# Nanobody substitutions against a DUF4440 protein

The target is a DUF4440 domain-containing protein from Trichococcus ilyis.

Target sequence, possibly a single domain: MILQVYRKYHEYMVEKNTLALSVLLDDAFELVHMTGYAQTKNEWLDQIDAEAMRYYSSAEKDVTVSGRNDTATITGRNLVDARINGYRNTWRLQLEMEFLKRNGIWTIIYATASAY

Starting nanobody, numbered sequentially rather than by an antibody scheme: QVQLQESGGGLVQAGGSLRLSCAASERLDSFKAIGWFRQGPGKEREFAAAIRYIGGFTYYADSVKGRFTISRDNDKNTVYLQMNSLKPDDTAVYYCAAVPKGGVLYRGDENNYAYWGQGTQVTVSS

Computed backbone of the complex, before any changes:
């Protein structure tokens, strides 16, 4: 269940499908980048739309799932090819994602990015 | 003005248990997270545990995982640190700290914590 949400997050991010991404993300979602900079949901989606953050591919390398009834965490390691504010690189990206189930629906409420 | 007040520190034998409390002067939903840091004799202050308000997610330093449990009581504006299987190396001043609602919670980085308590001494004897 949440593994599919994790995979759709990467798929929609690469496709620039911010409408579908918005459905996966809680309204209070924040993404903390490797630099420590925190983006709100709307901030991150706007930067994808504007191609200030453009994701070209994301290859899944390792995924660990843990959780209980209504909360879960995924630690995922992907190889991500992206151009961020004009600088293109391939990142060994670790995301630690926190999921919350509300009314039977899983959404991502928080993600922390680091290098692996 | 946010105030955090620790209690529950003291002397305990190795292998024993102790529960610390952190009473906040405001509702817990005014914080992104509340956590505990500790500073042992001659050591740098280090992250121990934190609890995020939304979702109640918990984070632990590797040195305390499986032995310490952070929890909260929203009605009492209080966060707890249950410390089990205590070792002499757990001897430290324990500080409660809070991340403001608009702040960042990242890797237990103490620079993200804007509000700090005065600390409570925990001493674990052999």
């Amino acid at each position: 269940m949440i593994l599919q949400v994790y995979r759709k997050y990467h798929e929609y991010m690469v496709e620039k499908n911010t409408l579908a991404l918005s459905v996966l993300l809680d309204d209070a979602f924040e993404l903390v980048h490797m630099t420590g900079y925190a983006q709100t949901k709307n901030e991150w989606l706007d930067q994808i739309d504007a191609e200030a953050m453009r994701y070209y591919s994301s290859a899944e390398k390792d995924v660990t799932v843990s959780g209980r009834n209504d909360t879960a965490t995924i630690t995922g390691r992907n190889l991500v090819d992206a151009r961020i504010n004009g600088y293109r690189n391939t990142w060994r990206l670790q995301l630690e994602m926190e999921f919350l189930k509300r009314n039977g629906i899983w959404t991502i409420i928080y993600a922390t990015a680091s290098a692996y | 003005q946010v105030q955090l007040q620790e209690s529950g520190g003291g002397l305990v034998q190795a292998g024993g248990s102790l529960r610390l409390s952190c009473a906040a002067s405001e509702r817990l939903d005014s914080f992104k997270a509340i956590g505990w840091f500790r500073q042992g004799p001659g050591k740098e202050r280090e992250f121990a545990a934190a609890i995020r308000y939304i979702g109640g997610f918990t984070y632990y330093a590797d040195s305390v995982k499986g032995r310490f449990t952070i929890s909260r009581d929203n009605d009492k504006n209080t966060v707890y640190l249950q410390m089990n299987s205590l070792k002499p190396d757990d001897t430290a001043v324990y500080y409660c700290a809070a991340v403001p609602k608009g702040g960042v919670l990242y890797r237990g980085d103490e620079n993200n914590y804007a509000y700090w308590g005065q600390g409570t001494q925990v001493t674990v004897s052999s």

All structures and binding effects described here are computed, not measured.

## R52W

Does the binder attach better after R52W than the starting design, which is the first template?

Prediction: No, it attaches less well. In the template, Arg52 of the binder's CDR2 loop forms a salt bridge with target Glu98 and rests against target Tyr110. Tryptophan offers a broad ring but no charge to pair with the glutamate. The mutant cannot be placed reliably on the target, so its contacts are unknown.

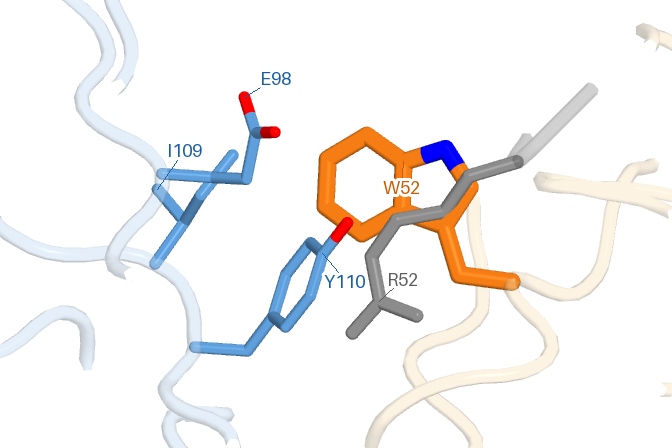
R52W near target Glu98, Ile109 and Tyr110, with the old side chain gray, the new one orange and target residues blue. Each close-up shows one of several predicted models, with close polar atoms joined by dashes; the text goes by what most predictions agree on, which may be fewer bonds.

## R52K

Is the R52K mutant at least as good a binder as the template?

Prediction: No, it falls short. Lysine keeps the positive charge, yet the model finds no dependable binding pose. Charge alone seems insufficient: arginine's longer reach and flat guanidinium group may be what let it engage target Glu98 and Tyr110 together.

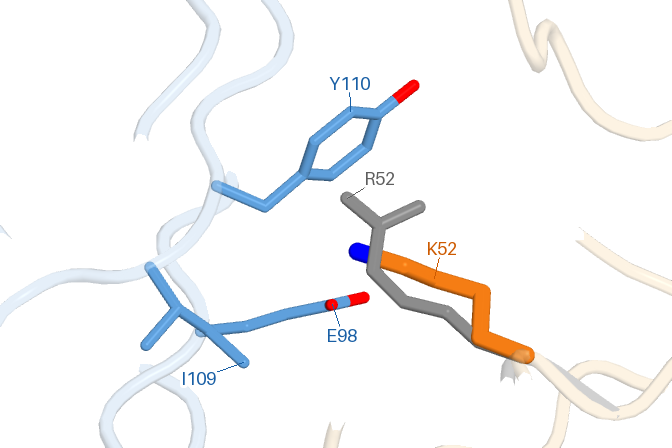
R52K overlaid on the template's pose, near target Glu98, Ile109 and Tyr110.

## R107L

Does R107L leave binding better or worse than in the template?

Prediction: Worse. Binder Arg107, in CDR3, only grazes target Ala113 and Ser114, but with uncharged leucine in its place the pose becomes uncertain. Such faint contacts do not explain the loss.

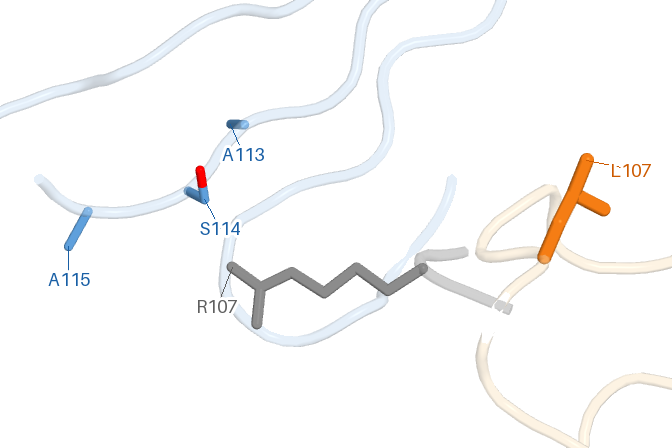
R107L overlaid on the template's pose, near target Ala113, Ser114 and Ala115.

## V104K

Does the binder hold the target better after V104K?

Prediction: No, about as before. Binder Val104, in CDR3, lies against target Val32 and Ala38. Lysine leaves Val32, stays against Ala38, and adds a hydrogen bond to the Ala38 backbone and a salt bridge with target Glu43. Elsewhere, binder Arg107 gains a hydrogen bond to target Thr112, while binder Tyr106 loses touch with that residue. The gains and losses appear to cancel, and the template keeps valine.

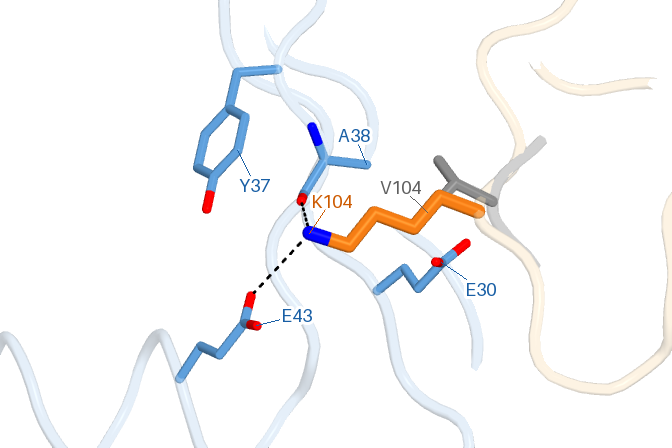
V104K near target Glu30, Tyr37, Ala38 and Glu43, with the template overlaid on the mutant's pose.

## G55H

Does the G55H mutant at least match the template?

Prediction: No, it falls below it. Binder Gly55, in CDR2, makes only glancing contact with target Thr71 and Leu100, and the histidine mutant has no trustworthy pose. There may be too little room for a ring, or the loop may need a backbone shape that glycine adopts most easily.

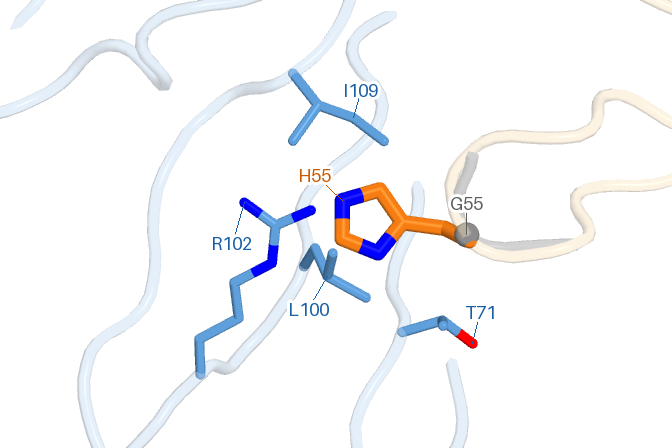
G55H overlaid on the template's pose, near target Thr71, Leu100, Arg102 and Ile109.

## R107K

Is binding better or worse with R107K?

Prediction: Worse. Lysine preserves the charge, but like leucine it leaves the binder without a reliable placement. This suggests that something particular to arginine matters, although its light touch on target Ala113 and Ser114 does not reveal what.

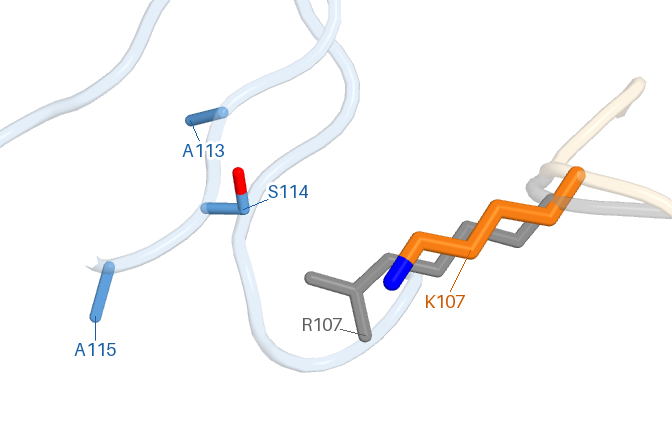
R107K near target Ala113, Ser114 and Ala115.

## G55D

Does G55D help the binder attach to the target?

Prediction: No, it attaches less well. Aspartate puts a negative charge where glycine merely brushes target Thr71 and Leu100, and the pose is again uncertain. Repulsion from nearby target Glu98 could contribute, but histidine also fares poorly, so the loss of glycine's small size or flexibility is the simpler inference.

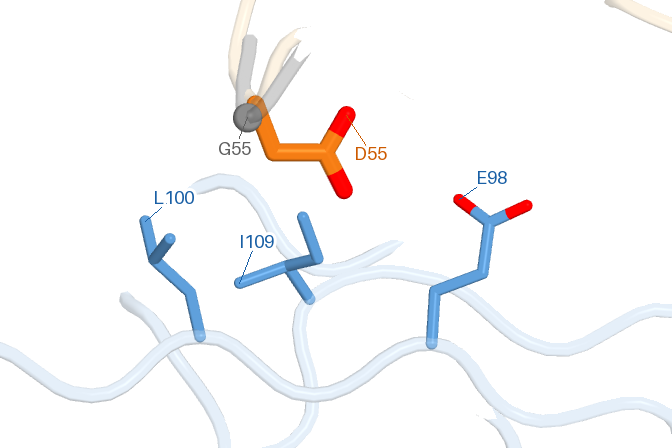
G55D overlaid on the template's pose, near target Glu98, Leu100 and Ile109.

## R52F

Taking the template as the bar, does the R52F mutant clear it?

Prediction: No, it falls short. Phenylalanine could in principle stack against target Tyr110, but it cannot replace arginine's salt bridge with target Glu98, and no convincing pose emerges. As with tryptophan, an aromatic ring seems a poor exchange for that pairing.

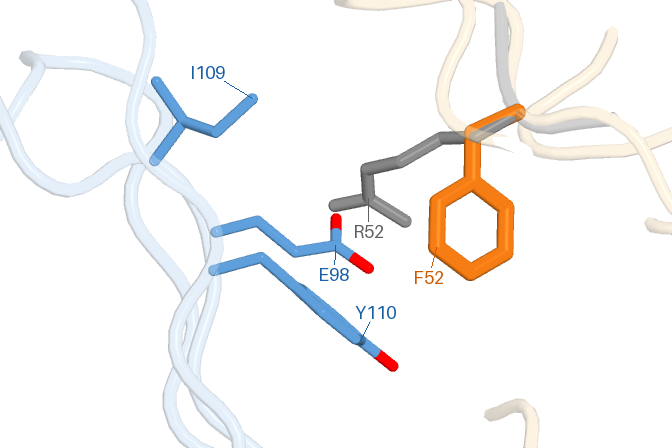
R52F overlaid on the template's pose, near target Glu98, Ile109 and Tyr110.

## I54L

Does I54L strengthen or weaken binding?

Prediction: It strengthens it. Binder Ile54, in CDR2, only skims target Ala28, Arg102 and Ile109, whereas leucine settles against target Leu100 and Ile109. The two side chains are equal in size, but leucine branches farther from the backbone, which probably suits this hydrophobic patch. The gain comes even though binder Val104 loses contact with target Val32. I54L is carried forward into the template.

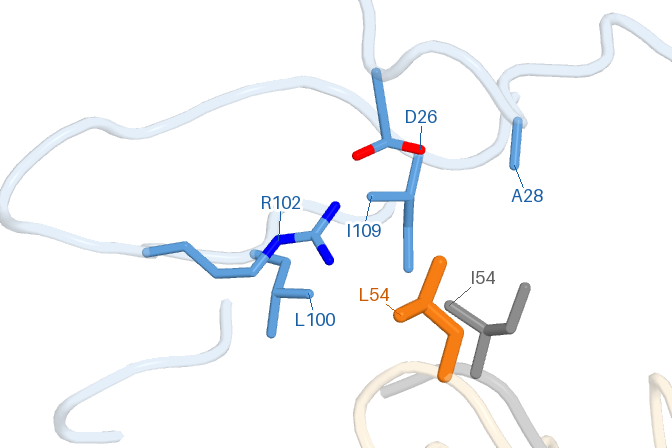
I54L near target Ala28, Leu100, Arg102 and Ile109.

## Y106N

Does the binder attach better after Y106N than the template does?

Prediction: Yes, it attaches better. Binder Tyr106, in CDR3, lies against target Val32, Gly36 and Thr112. The smaller asparagine gives up Thr112, keeps Val32 and forms a hydrogen bond to the Gly36 backbone. Target Glu30 also gains close contact with binder Lys32 and Val104, and a hydrogen bond from the backbone of binder Leu105. A compact polar residue may let the loop sit more snugly. Y106N joins I54L in the template.

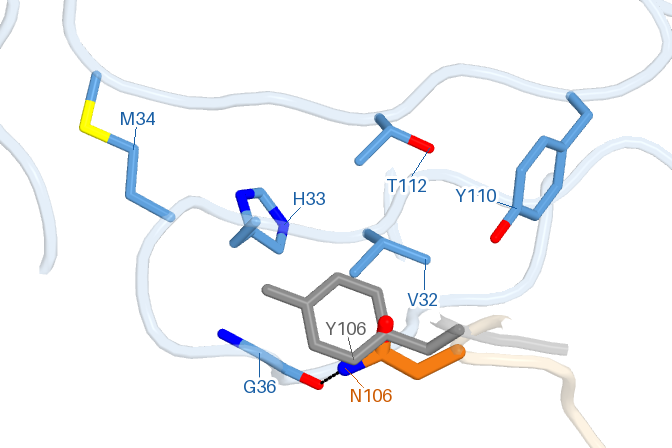
Y106N near target Val32, Gly36, Tyr110 and Thr112.

## R107N

Is the R107N mutant at least the template's equal?

Prediction: No, it falls short. In the current template, binder Arg107 forms salt bridges with target Glu96 and Glu98 and leans on target Tyr110. Asparagine, shorter and neutral, makes no lasting contact. Binder Val104 also parts from target Glu30, and binder Asn106 from target Val32, suggesting that the arginine steadies the loop. Its reach and guanidinium group might likewise explain why leucine and lysine are poor replacements, though those mutants come from an earlier template.

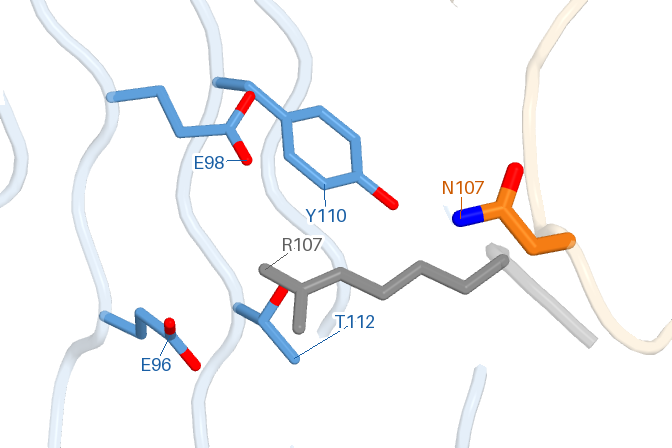
R107N near target Glu96, Glu98, Tyr110 and Thr112.

## V104R

Does V104R leave the binder better or worse at binding the target?

Prediction: Better, by a large margin. Binder Val104 sits against target Glu30 and Ala38 in this template. Arginine instead lies along target Tyr37 and hydrogen-bonds to it, while making a hydrogen bond to the Ala38 backbone and a salt bridge with target Glu43. Binder Lys32 loses its close packing with Glu30.

Lysine at this position also reaches Ala38 and Glu43, with no net gain, so engaging Tyr37 may be the difference. The comparison is imperfect because the templates differ. V104R is carried forward alongside I54L and Y106N.

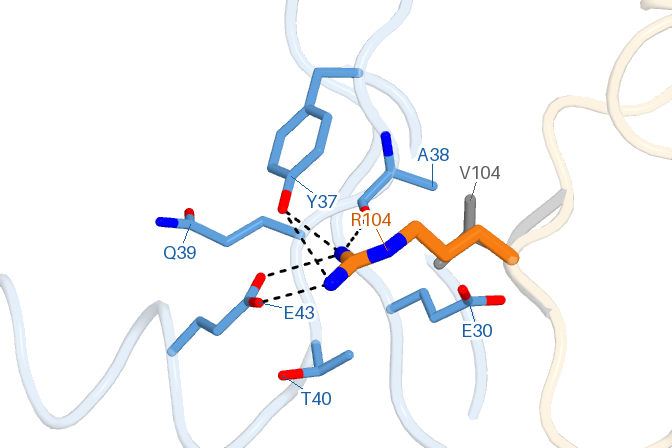
V104R near target Glu30, Tyr37, Ala38 and Glu43.

## G55P

Does G55P improve the binder's hold on the target?

Prediction: No, it attaches far less well. Glycine hardly meets target Thr71 and Leu100, yet with proline the model cannot settle on a pose. Proline adds bulk and sharply restricts the backbone. Together with histidine and aspartate, it suggests that CDR2 needs glycine's compactness or freedom to bend here.

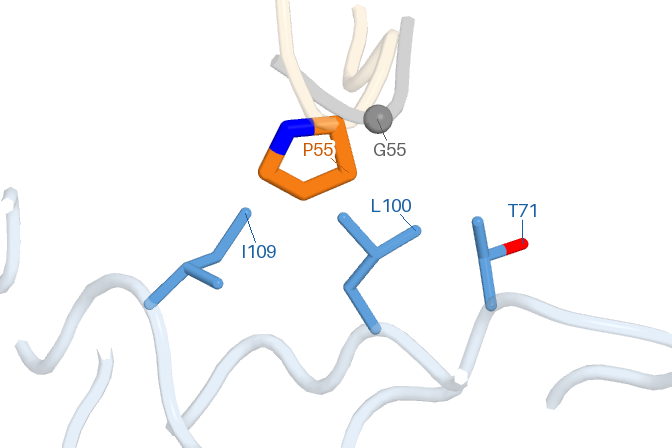
G55P overlaid on the template's pose, near target Thr71, Leu100 and Ile109.

## Y59V

Does the Y59V mutant bind at least as well as the template?

Prediction: No, it binds less well. Binder Tyr59, in CDR2, rests on target Glu98 and hydrogen-bonds to it. Valine is shorter, has no hydroxyl and keeps no stable contact with the target. Binder Arg107 also loses its salt bridge with target Glu96, and a new contact between binder Leu105 and target Tyr110 does not compensate. The tyrosine probably helps organize the polar network around these glutamates.

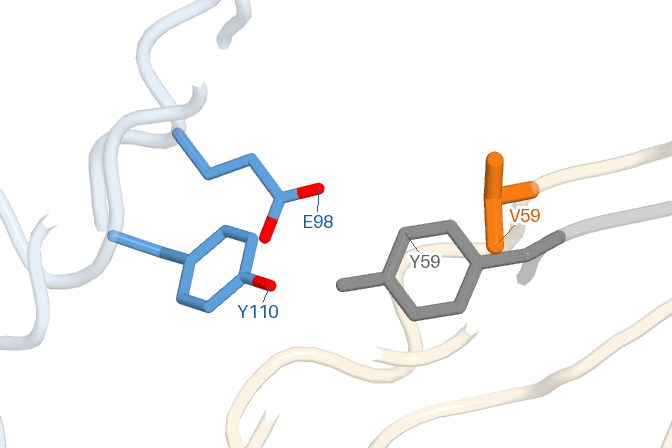
Y59V near target Glu98 and Tyr110.

## L54Y

Is binding better or worse after L54Y?

Prediction: Worse. Tyrosine keeps leucine's contacts with target Leu100 and Ile109, and extends to target Asp26 and Arg102, touching and hydrogen-bonding to both. The contacts alone do not explain the decline. The larger ring may fit awkwardly, or the new bonds may not repay the cost of stripping water from charged groups.

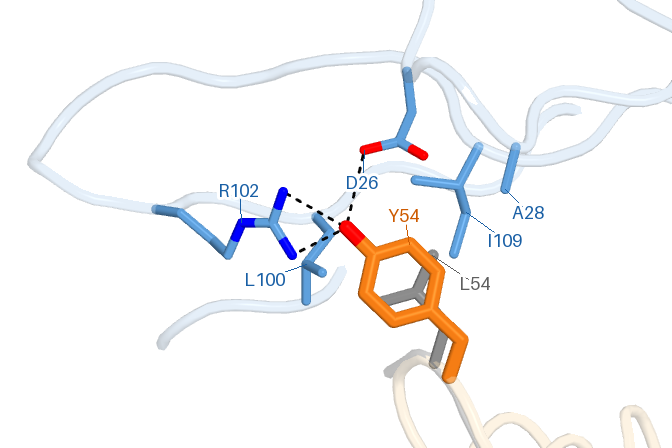
L54Y near target Asp26, Leu100, Arg102 and Ile109.

## N106F

Does the binder attach more firmly with N106F?

Prediction: No, it attaches much less firmly. Phenylalanine touches target Val32 and Gly36, but its ring cannot make asparagine's hydrogen bond to the Gly36 backbone. A new hydrogen bond from binder Arg107 to target Thr112 does not make up for the change. Since tyrosine also trails asparagine, the site seems to favor a small hydrogen-bonding side chain over an aromatic one.

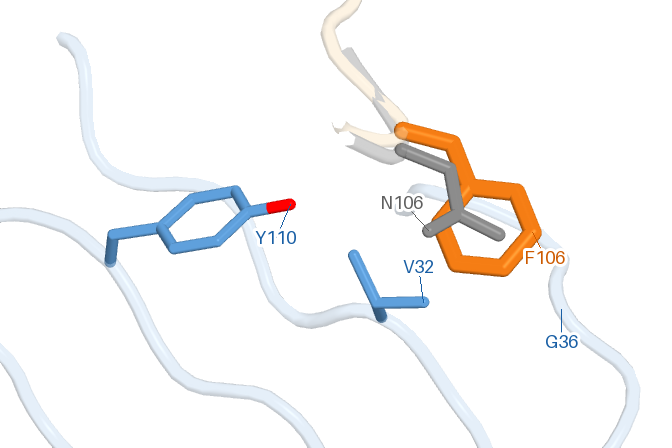
N106F near target Val32, Gly36 and Tyr110.

## R52E

Does the R52E mutant meet the standard set by the template?

Prediction: No, it falls far short. Glutamate reverses the charge of a residue that pairs with target Glu98 and rests on target Tyr110, and the mutant has no credible pose. Repulsion from Glu98 is a likely cause, on top of losing the arginine that tryptophan, lysine and phenylalanine also fail to replace.

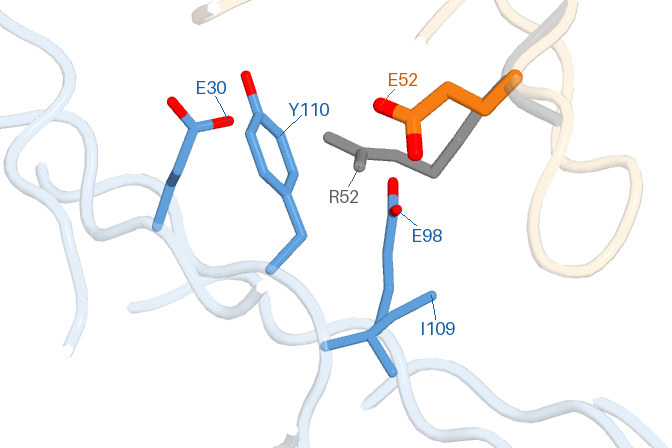
R52E overlaid on the template's pose, near target Glu30, Glu98, Ile109 and Tyr110.

## R104G

Compared with the template, does the R104G mutant hold the target more tightly or less?

Prediction: Less tightly. Removing the arginine side chain removes its interactions with target Tyr37, the Ala38 backbone and Glu43, and glycine only brushes target Glu30 and Ala38. Binder Lys32 regains its packing against Glu30, but this is not enough. The result supports the inference that the arginine's own contacts drive its benefit, and the template keeps it.

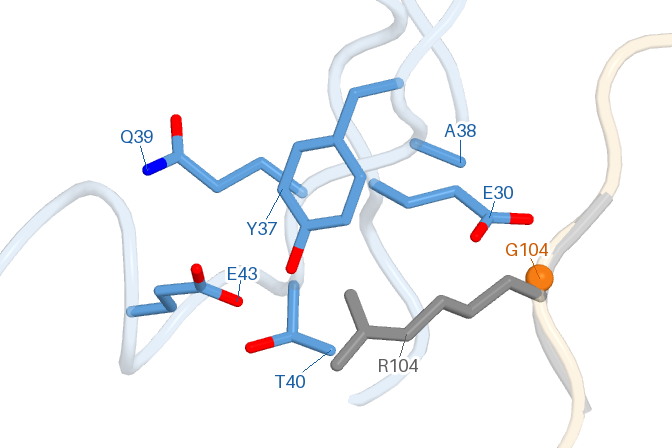
R104G near target Glu30, Tyr37, Ala38 and Glu43.

## What this target wants from a binder

The best design overall is I54L/Y106N/V104R. It is predicted to bind far better than the starting nanobody, with a confidently modelled interface.

Final sequence: QVQLQESGGGLVQAGGSLRLSCAASERLDSFKAIGWFRQGPGKEREFAAAIRYLGGFTYYADSVKGRFTISRDNDKNTVYLQMNSLKPDDTAVYYCAAVPKGGRLNRGDENNYAYWGQGTQVTVSS

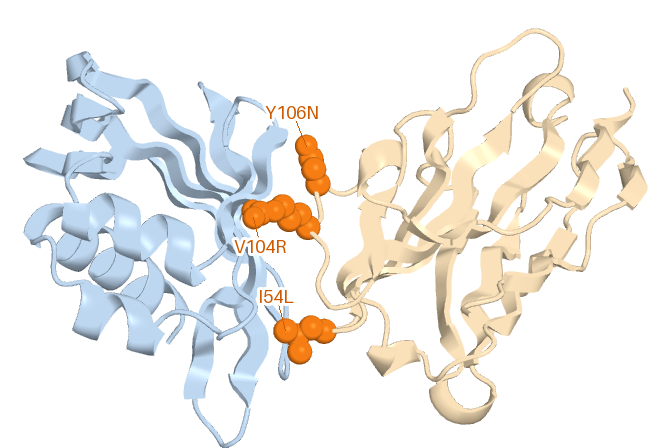
The final complex, with the target pale blue, the binder pale orange and the side chains that differ from the start as orange spheres.

The predictions favor arginines facing the target's glutamates. Binder Arg52 pairs with Glu98 and binder Arg107 with Glu96 and Glu98, and both rest on target Tyr110. Binder Arg104 reaches target Glu43 while engaging Tyr37 and the Ala38 backbone. Lysine is predicted to be worse at 52 and 107 and no better than valine at 104, so positive charge alone appears insufficient.

Around these arginines, the predictions favor close fit and well-placed hydrogen bonds: leucine at binder position 54 for target Leu100 and Ile109, glycine at 55, tyrosine at 59 for target Glu98, and asparagine at 106 for target Val32 and the Gly36 backbone. Other modelled contacts are untested by substitution. Binder Lys32, in CDR1, pairs with target Glu30, binder Phe57 lies against target Thr71, Glu98 and Ile109, and the backbone of binder Leu105 hydrogen-bonds to target Glu30 and Tyr110.

The predictions disfavor aromatic rings at binder positions 52, 54 and 106, a negative charge at 52, shorter side chains at 59, 104 and 107, and every tested replacement of Gly55. They also caution against judging by contacts alone, since a residue that scarcely touches the target can be hard to replace and one that touches more of it can lower predicted binding.